# Shaping a nanobody against the dhx8 S1 domain

The target is the S1 motif domain of the ATP-dependent RNA helicase dhx8 from Dictyostelium discoideum.

Target sequence: YKIYDGKVSSINDYGCFVTLEGIAGRRDGLVHISQILSGRTKLNHPSDVVKRNQQVKVKILSVASSKISLSMK

Starting nanobody, numbered sequentially along the chain: QVQLVETGGGLVQAGGSLRLSCAASGSTSSILQMGWFRQAPGKEREFVATIEWSGGELYYADSVKGRFTISRDNGKNMVYLQMHSLKPEDTAIYYCAALAPRGYRQSDSKTYWGQGTQVTVSS

Predicted structure:
Amino acid sequence: YKIYDGKVSSINDYGCFVTLEGIAGRRDGLVHISQILSGRTKLNHPSDVVKRNQQVKVKILSVASSKISLSMK
Amino acid sequence: QVQLVETGGGLVQAGGSLRLSCAASGSTSSILQMGWFRQAPGKEREFVATIEWSGGELYYADSVKGRFTISRDNGKNMVYLQMHSLKPEDTAIYYCAALAPRGYRQSDSKTYWGQGTQVTVSS
């Protein structure tokens, strides 16, 4: 999987949205909470490990219609 | 606005099975994710199983893999959680939750919660 640079644009109970860099149109994708890299066995909320505007590296898992699913793992 | 109603909770013996249902109503056409979280007494709420609405991708917590199955009715705004091999550790209030945009940007999304349904697994 190709690794993209991105920036966390928002955080919610399901995960975080990331704005992808180096992709035409500056698209947002969702990193599901199960796909957030954590140093602990259990992550209670995405805000425990990510914050708004944080620079992150992500992989694209899928693209469906206009929706992009991402992973940090 | 999305409204969510859970049904199917109850008391069951360890090793037993339950099926939870969740109906979504309101502004449901823009739902991005839908599924289940749970909260046991004295613990923080945790993700259990969720389904990505447009792509159908399924996500499971490691503690429930192989025992729980999330599914949906393609013709309806219904999500189901089939639970097998239940353990006392699965005792919790189970919440249906949906992620949907508040406006036209997906990054401006909010999590909508149901009232919760109690699942109690006796030893």

All structures here are computed, and each binding outcome is a prediction from the modeled interface, not a measurement.

## Around the target's Y14, F17 and H32

Problem: The nanobody's E52 hydrogen-bonds to target S69, while its Y59 rests against target H32. What follows from E52Q with Y59Q?

Solution: A large predicted loss, so the starting design remains the current lead. No reliable complex emerges. Losing the ring beside H32 may matter, but neither mutation is tested alone.

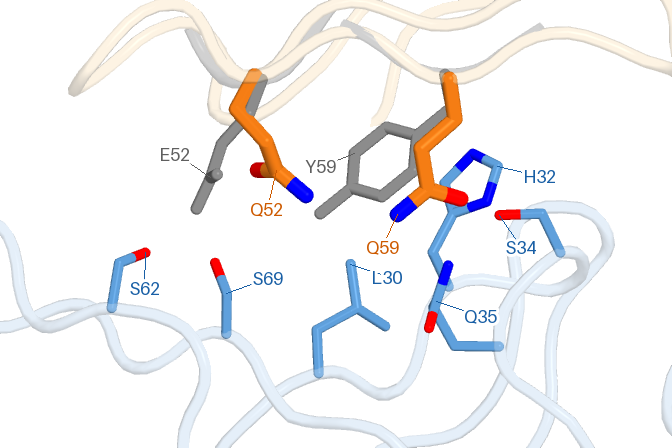
Y59Q and E52Q laid onto the earlier pose, with old side chains gray, new ones orange, and target residues including H32 and S69 blue. Here and below, any dashes link polar atoms that lie close in one sampled model; some don't hold up in repeat predictions, and the text doesn't count them.

Problem: Binder residues Q33, T50 and A97 all touch target Y14; Q33 also reaches target L30, and T50 hydrogen-bonds to H32. How do Q33Y, T50I and A97M fare?

Solution: The variant ranks far worse and cannot be placed with confidence. Every replacement is larger, which suggests crowding around Y14.

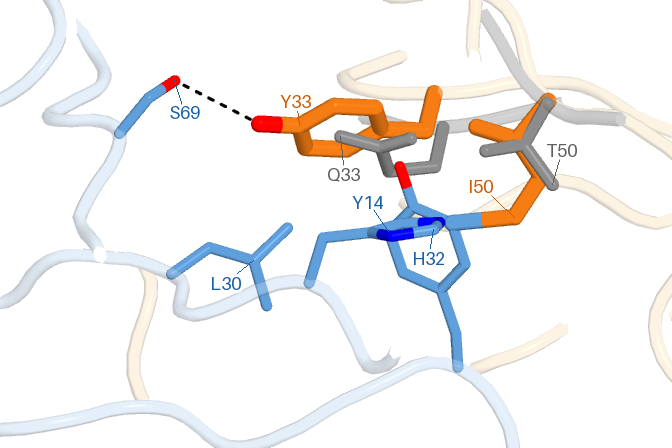
Q33Y and T50I beside target Y14, L30 and H32.

Problem: Binder L32 lies against target F17 and K67, and binder Y59 against H32. What do L32D and Y59F do?

Solution: Predicted affinity is lower. D32 forms a salt bridge with K67 but leaves F17, while F59 touches target H32, Q35 and L61. The new charge pair probably does not repay the lost nonpolar contact.

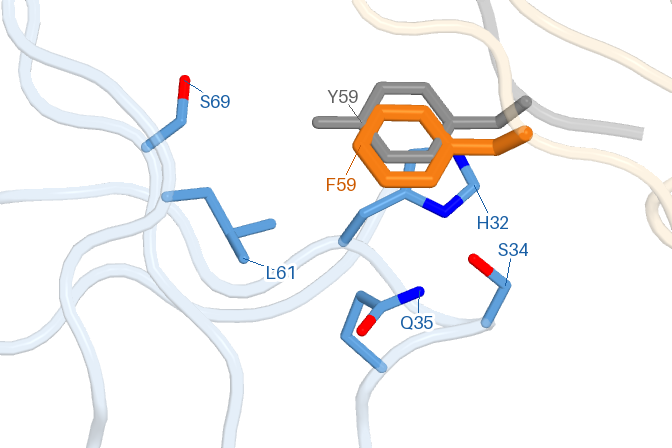
Y59F near target H32, Q35 and L61.

Problem: In the binder's CDR2 loop, T50 hydrogen-bonds to target H32 and E52 to target S69. What if both become amides, through T50Q and E52N?

Solution: This variant is predicted to bind far worse, and its position is uncertain. Glutamine can hydrogen-bond too, but may be too long for threonine's place by Y14 and H32.

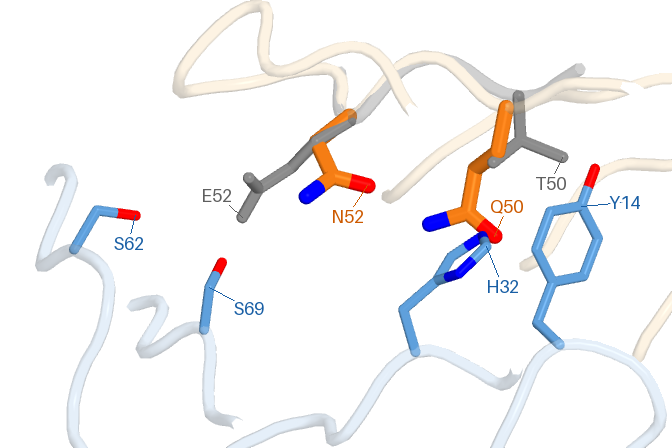
T50Q and E52N overlaid on the earlier pose, with target Y14, H32 and S69.

Problem: Binder L32 and S109 both touch target F17, while T111 hydrogen-bonds to target D13 and contacts Y14. Where do L32E, S109Y and T111M lead?

Solution: To a large predicted loss, with no trustworthy structure. Charge or bulk beside F17 could be responsible, as could removing the threonine hydroxyl near D13.

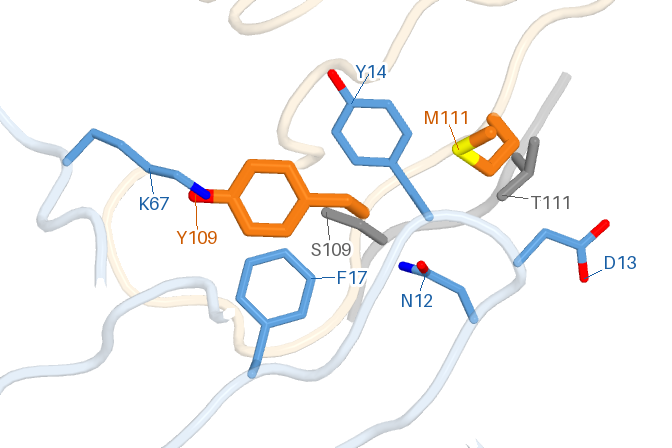
T111M and S109Y with target D13, Y14 and F17.

Problem: Binder Q33 meets target Y14 and L30, S54 grazes target A64 and K67, and T111 bonds to target D13. What about Q33L, S54Y and T111R?

Solution: The variant ranks far worse, and its contacts cannot be assigned. Arginine might seem a natural partner for D13, but its length may not suit a site occupied by threonine.

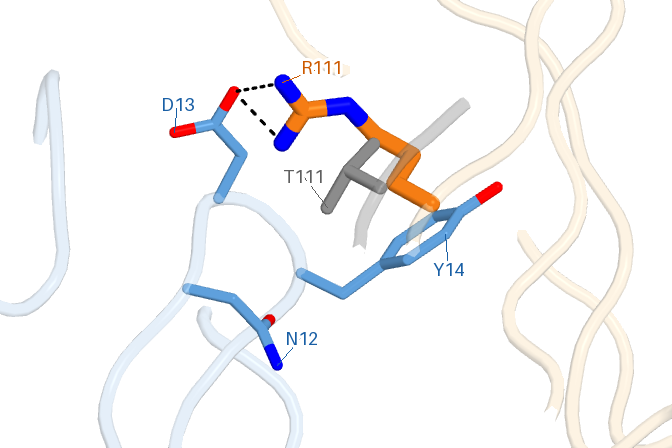
T111R beside target N12, D13 and Y14.

Problem: Binder T50 sits against target Y14 and H32. In CDR3, S107 and S109 touch target F17, and S107 hydrogen-bonds to target S10 and D28. How do T50Y, S107T and S109A compare?

Solution: Predicted affinity is far lower, leaving the starting design as the current lead. Without a dependable pose, an oversized ring at position 50 is only a plausible suspect.

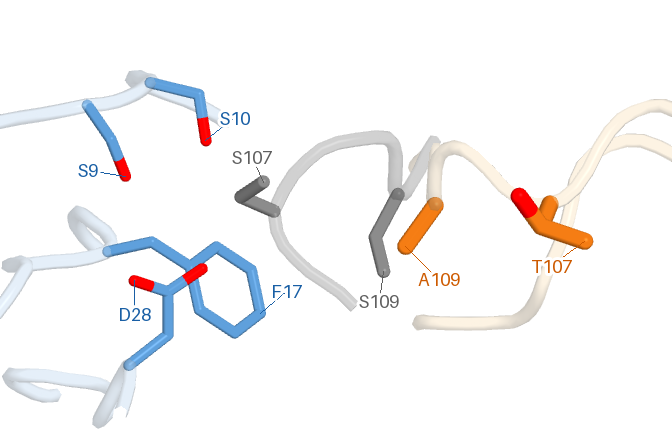
S107T and S109A on the earlier pose, near target S10, F17 and D28.

## The target's F17, L30 and their neighbors

Problem: Binder L32 contacts target F17 and K67, Q106 also touches F17, and E57 has no stable partner. What comes of L32W, E57I and Q106V?

Solution: A predicted gain, and this variant becomes the current lead. W32 keeps leucine's partners and adds target L30, V106 touches F17 and target D28, and I57 brushes target L61, S62 and S69. Broader nonpolar coverage probably helps, though no single mutation can take the credit.

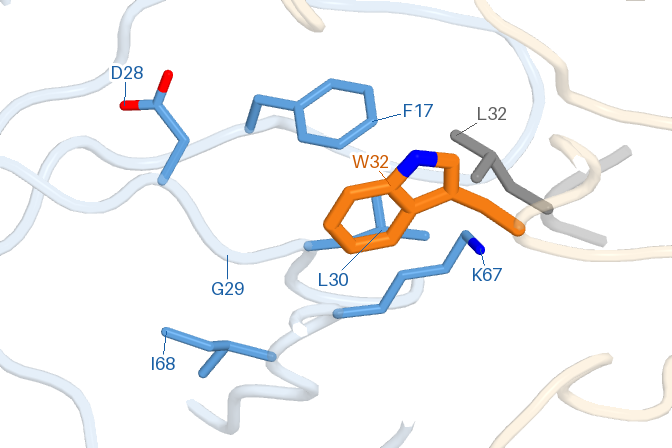
L32W among target F17, L30 and K67.

Problem: Binder S30 skims target K67, V106 meets target F17 and D28, and T111 contacts target D13 and Y14. What is the effect of S30W, V106A and T111N?

Solution: The variant is predicted to bind far worse and is dropped. W30 still only skims K67, and A106 keeps valine's partners. N111 holds the hydrogen bond to D13 but loses Y14. These modest changes do not readily explain so large a drop.

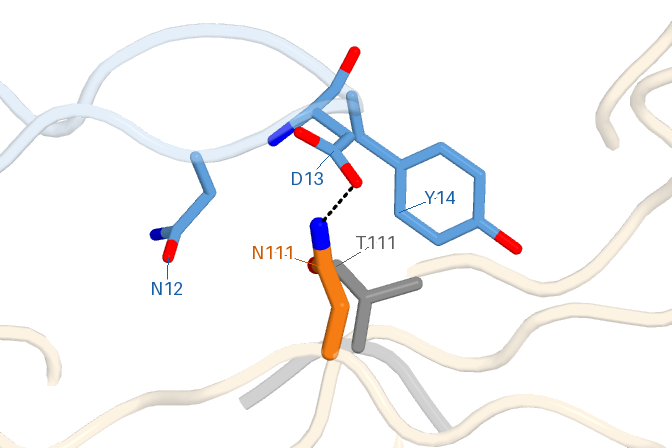
T111N with target N12, D13 and Y14.

Problem: Binder Q33 touches target Y14 and L30, M34 hardly reaches Y14, and R105 now lacks a steady partner. How do Q33A, M34T and R105D rank?

Solution: Better, and all three enter the current lead. A33 retains Y14, T34 remains marginal, and D105 forms a salt bridge with target R26. Binder W32 also gains target I68, and W53 gains target K67. The small alanine may let neighboring residues settle closer.

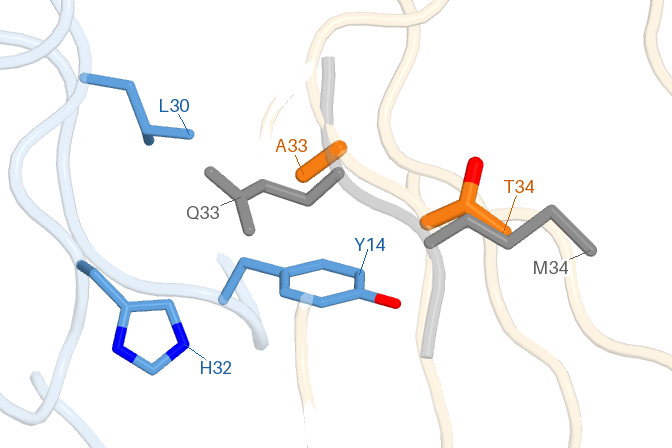
Q33A and M34T near target Y14, L30 and H32.

## From the target's K67 strand across to N12

Problem: Binder W32 now spans target F17, G29, L30, K67 and I68. Binder S54 hydrogen-bonds to target S62, A64 and K67, while A100 has no lasting contact. What do W32L, S54I and A100S change?

Solution: Predicted affinity is about the same, so the current lead stays. L32 touches only F17 and K67, and S100 finds no partner. I54 lies along target S62, K67, I68 and S69, so its packing may offset the lost contacts.

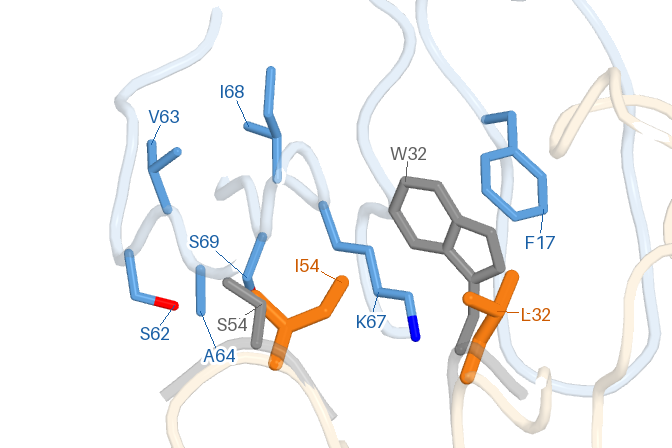
S54I and W32L with target F17, S62, K67 and I68.

Problem: The backbone of binder G35 hydrogen-bonds to target Y14, I57 rests on target L61, and V106 meets target F17 and D28. What happens with G35E, I57Y and V106R?

Solution: The predicted loss is large, and no convincing pose results. Glycine has no side chain, so a charged one so near Y14 may not fit, although the other mutations add bulk too.

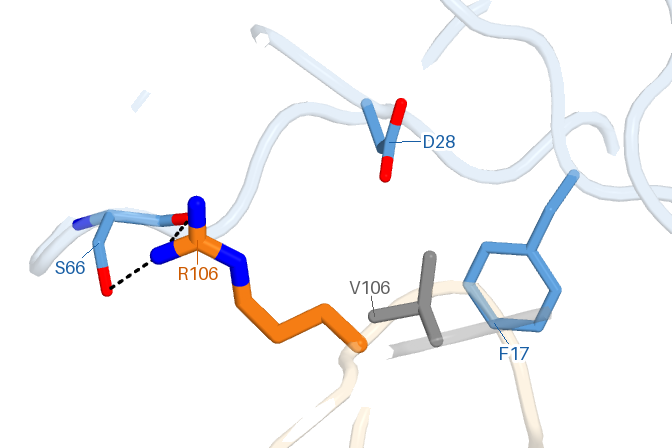
V106R near target F17 and D28.

Problem: Binder W32 covers the target patch around F17, L30 and K67, and D105 pairs with target R26. What if W32L and D105R restore the starting residues?

Solution: The ranking hardly moves, and the current lead is kept. L32 contacts just F17 and K67, and R105 has no steady partner. Binder S107 regains F17 and a hydrogen bond to target D28, perhaps compensating. Neither tryptophan nor the salt bridge appears essential here.

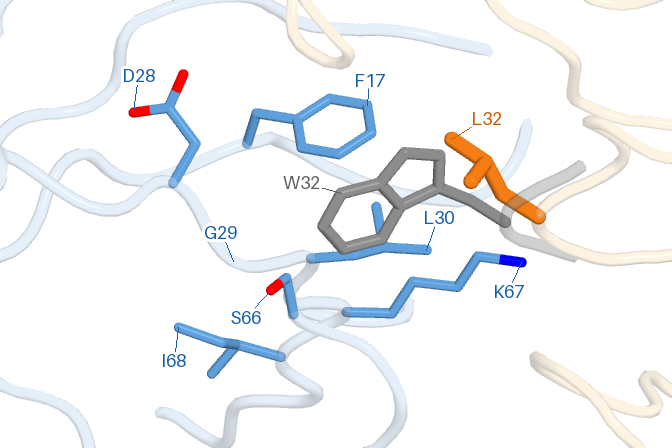
W32L beside target F17, L30, K67 and I68.

Problem: Binder I31 lightly touches target K67, while L99 nestles among target N12, Y14, F17 and L30. How do I31L and L99P turn out?

Solution: The variant ranks far worse. L31 gains a backbone hydrogen bond to K67, but P99 keeps only Y14, and binder G35 loses its bond to that tyrosine. Proline likely leaves leucine's space unfilled and may distort CDR3.

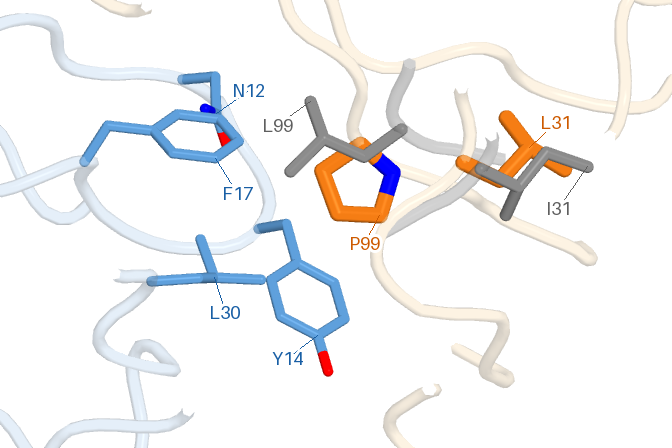
L99P and I31L, with target N12, Y14, F17 and L30.

Problem: Binder E52 still hydrogen-bonds to target S69, and S109 touches target F17. What results from E52M and S109N?

Solution: Predicted affinity is higher, and both mutations join the current lead. M52 trades the S69 bond for contact with target L30, while N109 keeps F17 and hydrogen-bonds to target S10. Binder W53 gains target A64, I68 and S69 as S54 loses hydrogen bonds. Methionine may suit the nonpolar L30 in a way the earlier amides do not, but N109 could equally drive the predicted gain.

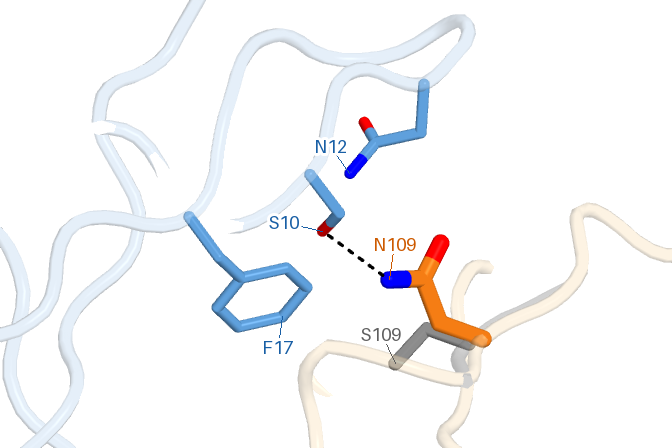
S109N next to target S10, N12 and F17.

Problem: Binder W32 covers the target's F17 and L30 patch, A33 touches target Y14, and A100 has no regular partner. How does a variant with W32L, A33Q and A100S do?

Solution: It is predicted to bind far worse, with no reliable placement. W32L and A100S both appear in an earlier neutral variant, so suspicion falls on A33Q. Glutamine fits the starting design but may be too large in these altered surroundings.

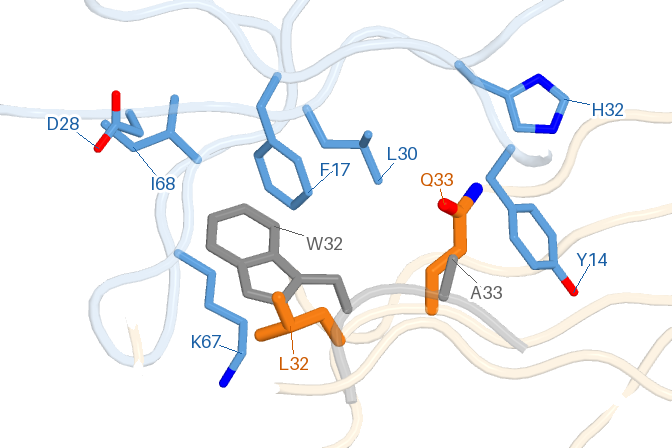
W32L and A33Q superimposed on the earlier pose, with target Y14, F17, L30 and K67.

Problem: Binder G35 bonds to target Y14, Y59 lies against target H32 and Q35, and L99 contacts target N12, Y14, F17 and L30. What do G35D, Y59W and L99Y bring?

Solution: A large predicted loss, so the current lead stands. The complex is too uncertain to interpret, but crowding around Y14 would fit the earlier result with G35E.

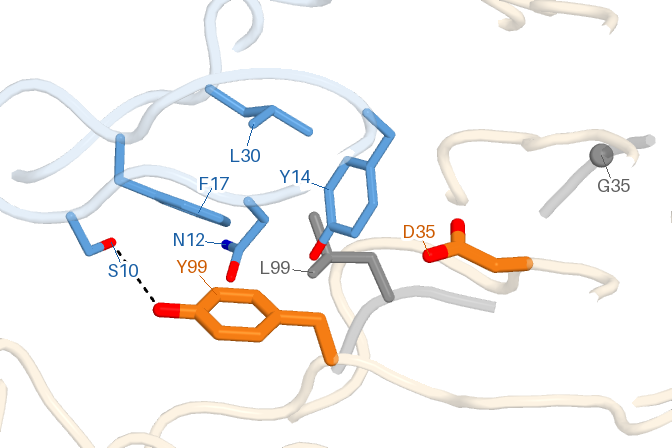
L99Y and G35D among target N12, Y14, F17 and L30.

## The whole interface

The best design overall carries L32W, Q33A, M34T, E52M, E57I, R105D, Q106V and S109N, and is predicted to bind far better than the start.

Final sequence: QVQLVETGGGLVQAGGSLRLSCAASGSTSSIWATGWFRQAPGKEREFVATIMWSGGILYYADSVKGRFTISRDNGKNMVYLQMHSLKPEDTAIYYCAALAPRGYDVSDNKTYWGQGTQVTVSS

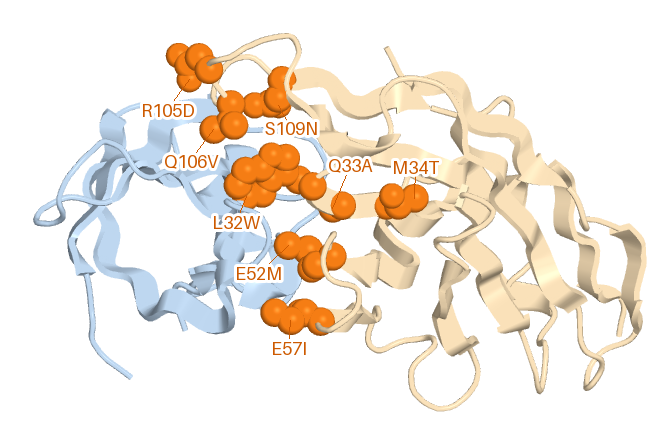
The final complex, with the target pale blue, the binder pale orange and side chains that differ from the start shown as orange spheres.

The predictions favor a binder that leaves room for target Y14, with compact residues at A33, G35, T50 and A97 and the framework's F37 alongside. They also favor nonpolar cover for target F17 and L30, supplied by binder L99, W32, M52 and V106, although leucine can serve at position 32 in some backgrounds. Nearby, the binder's aromatic F47 and Y59 meet target H32, and I57 meets target L61.

Short polar side chains complete the favored interface: binder T50 bonds to target H32, N109 to target S10 and T111 to target D13. The salt bridge from binder D105 to target R26 seems optional.

Because the mutations come in groups, these preferences remain inferences. On the binder, the predictions argue against bulk at positions 33 and 50, acidic residues at 32 and 35, and replacing L99 or T111.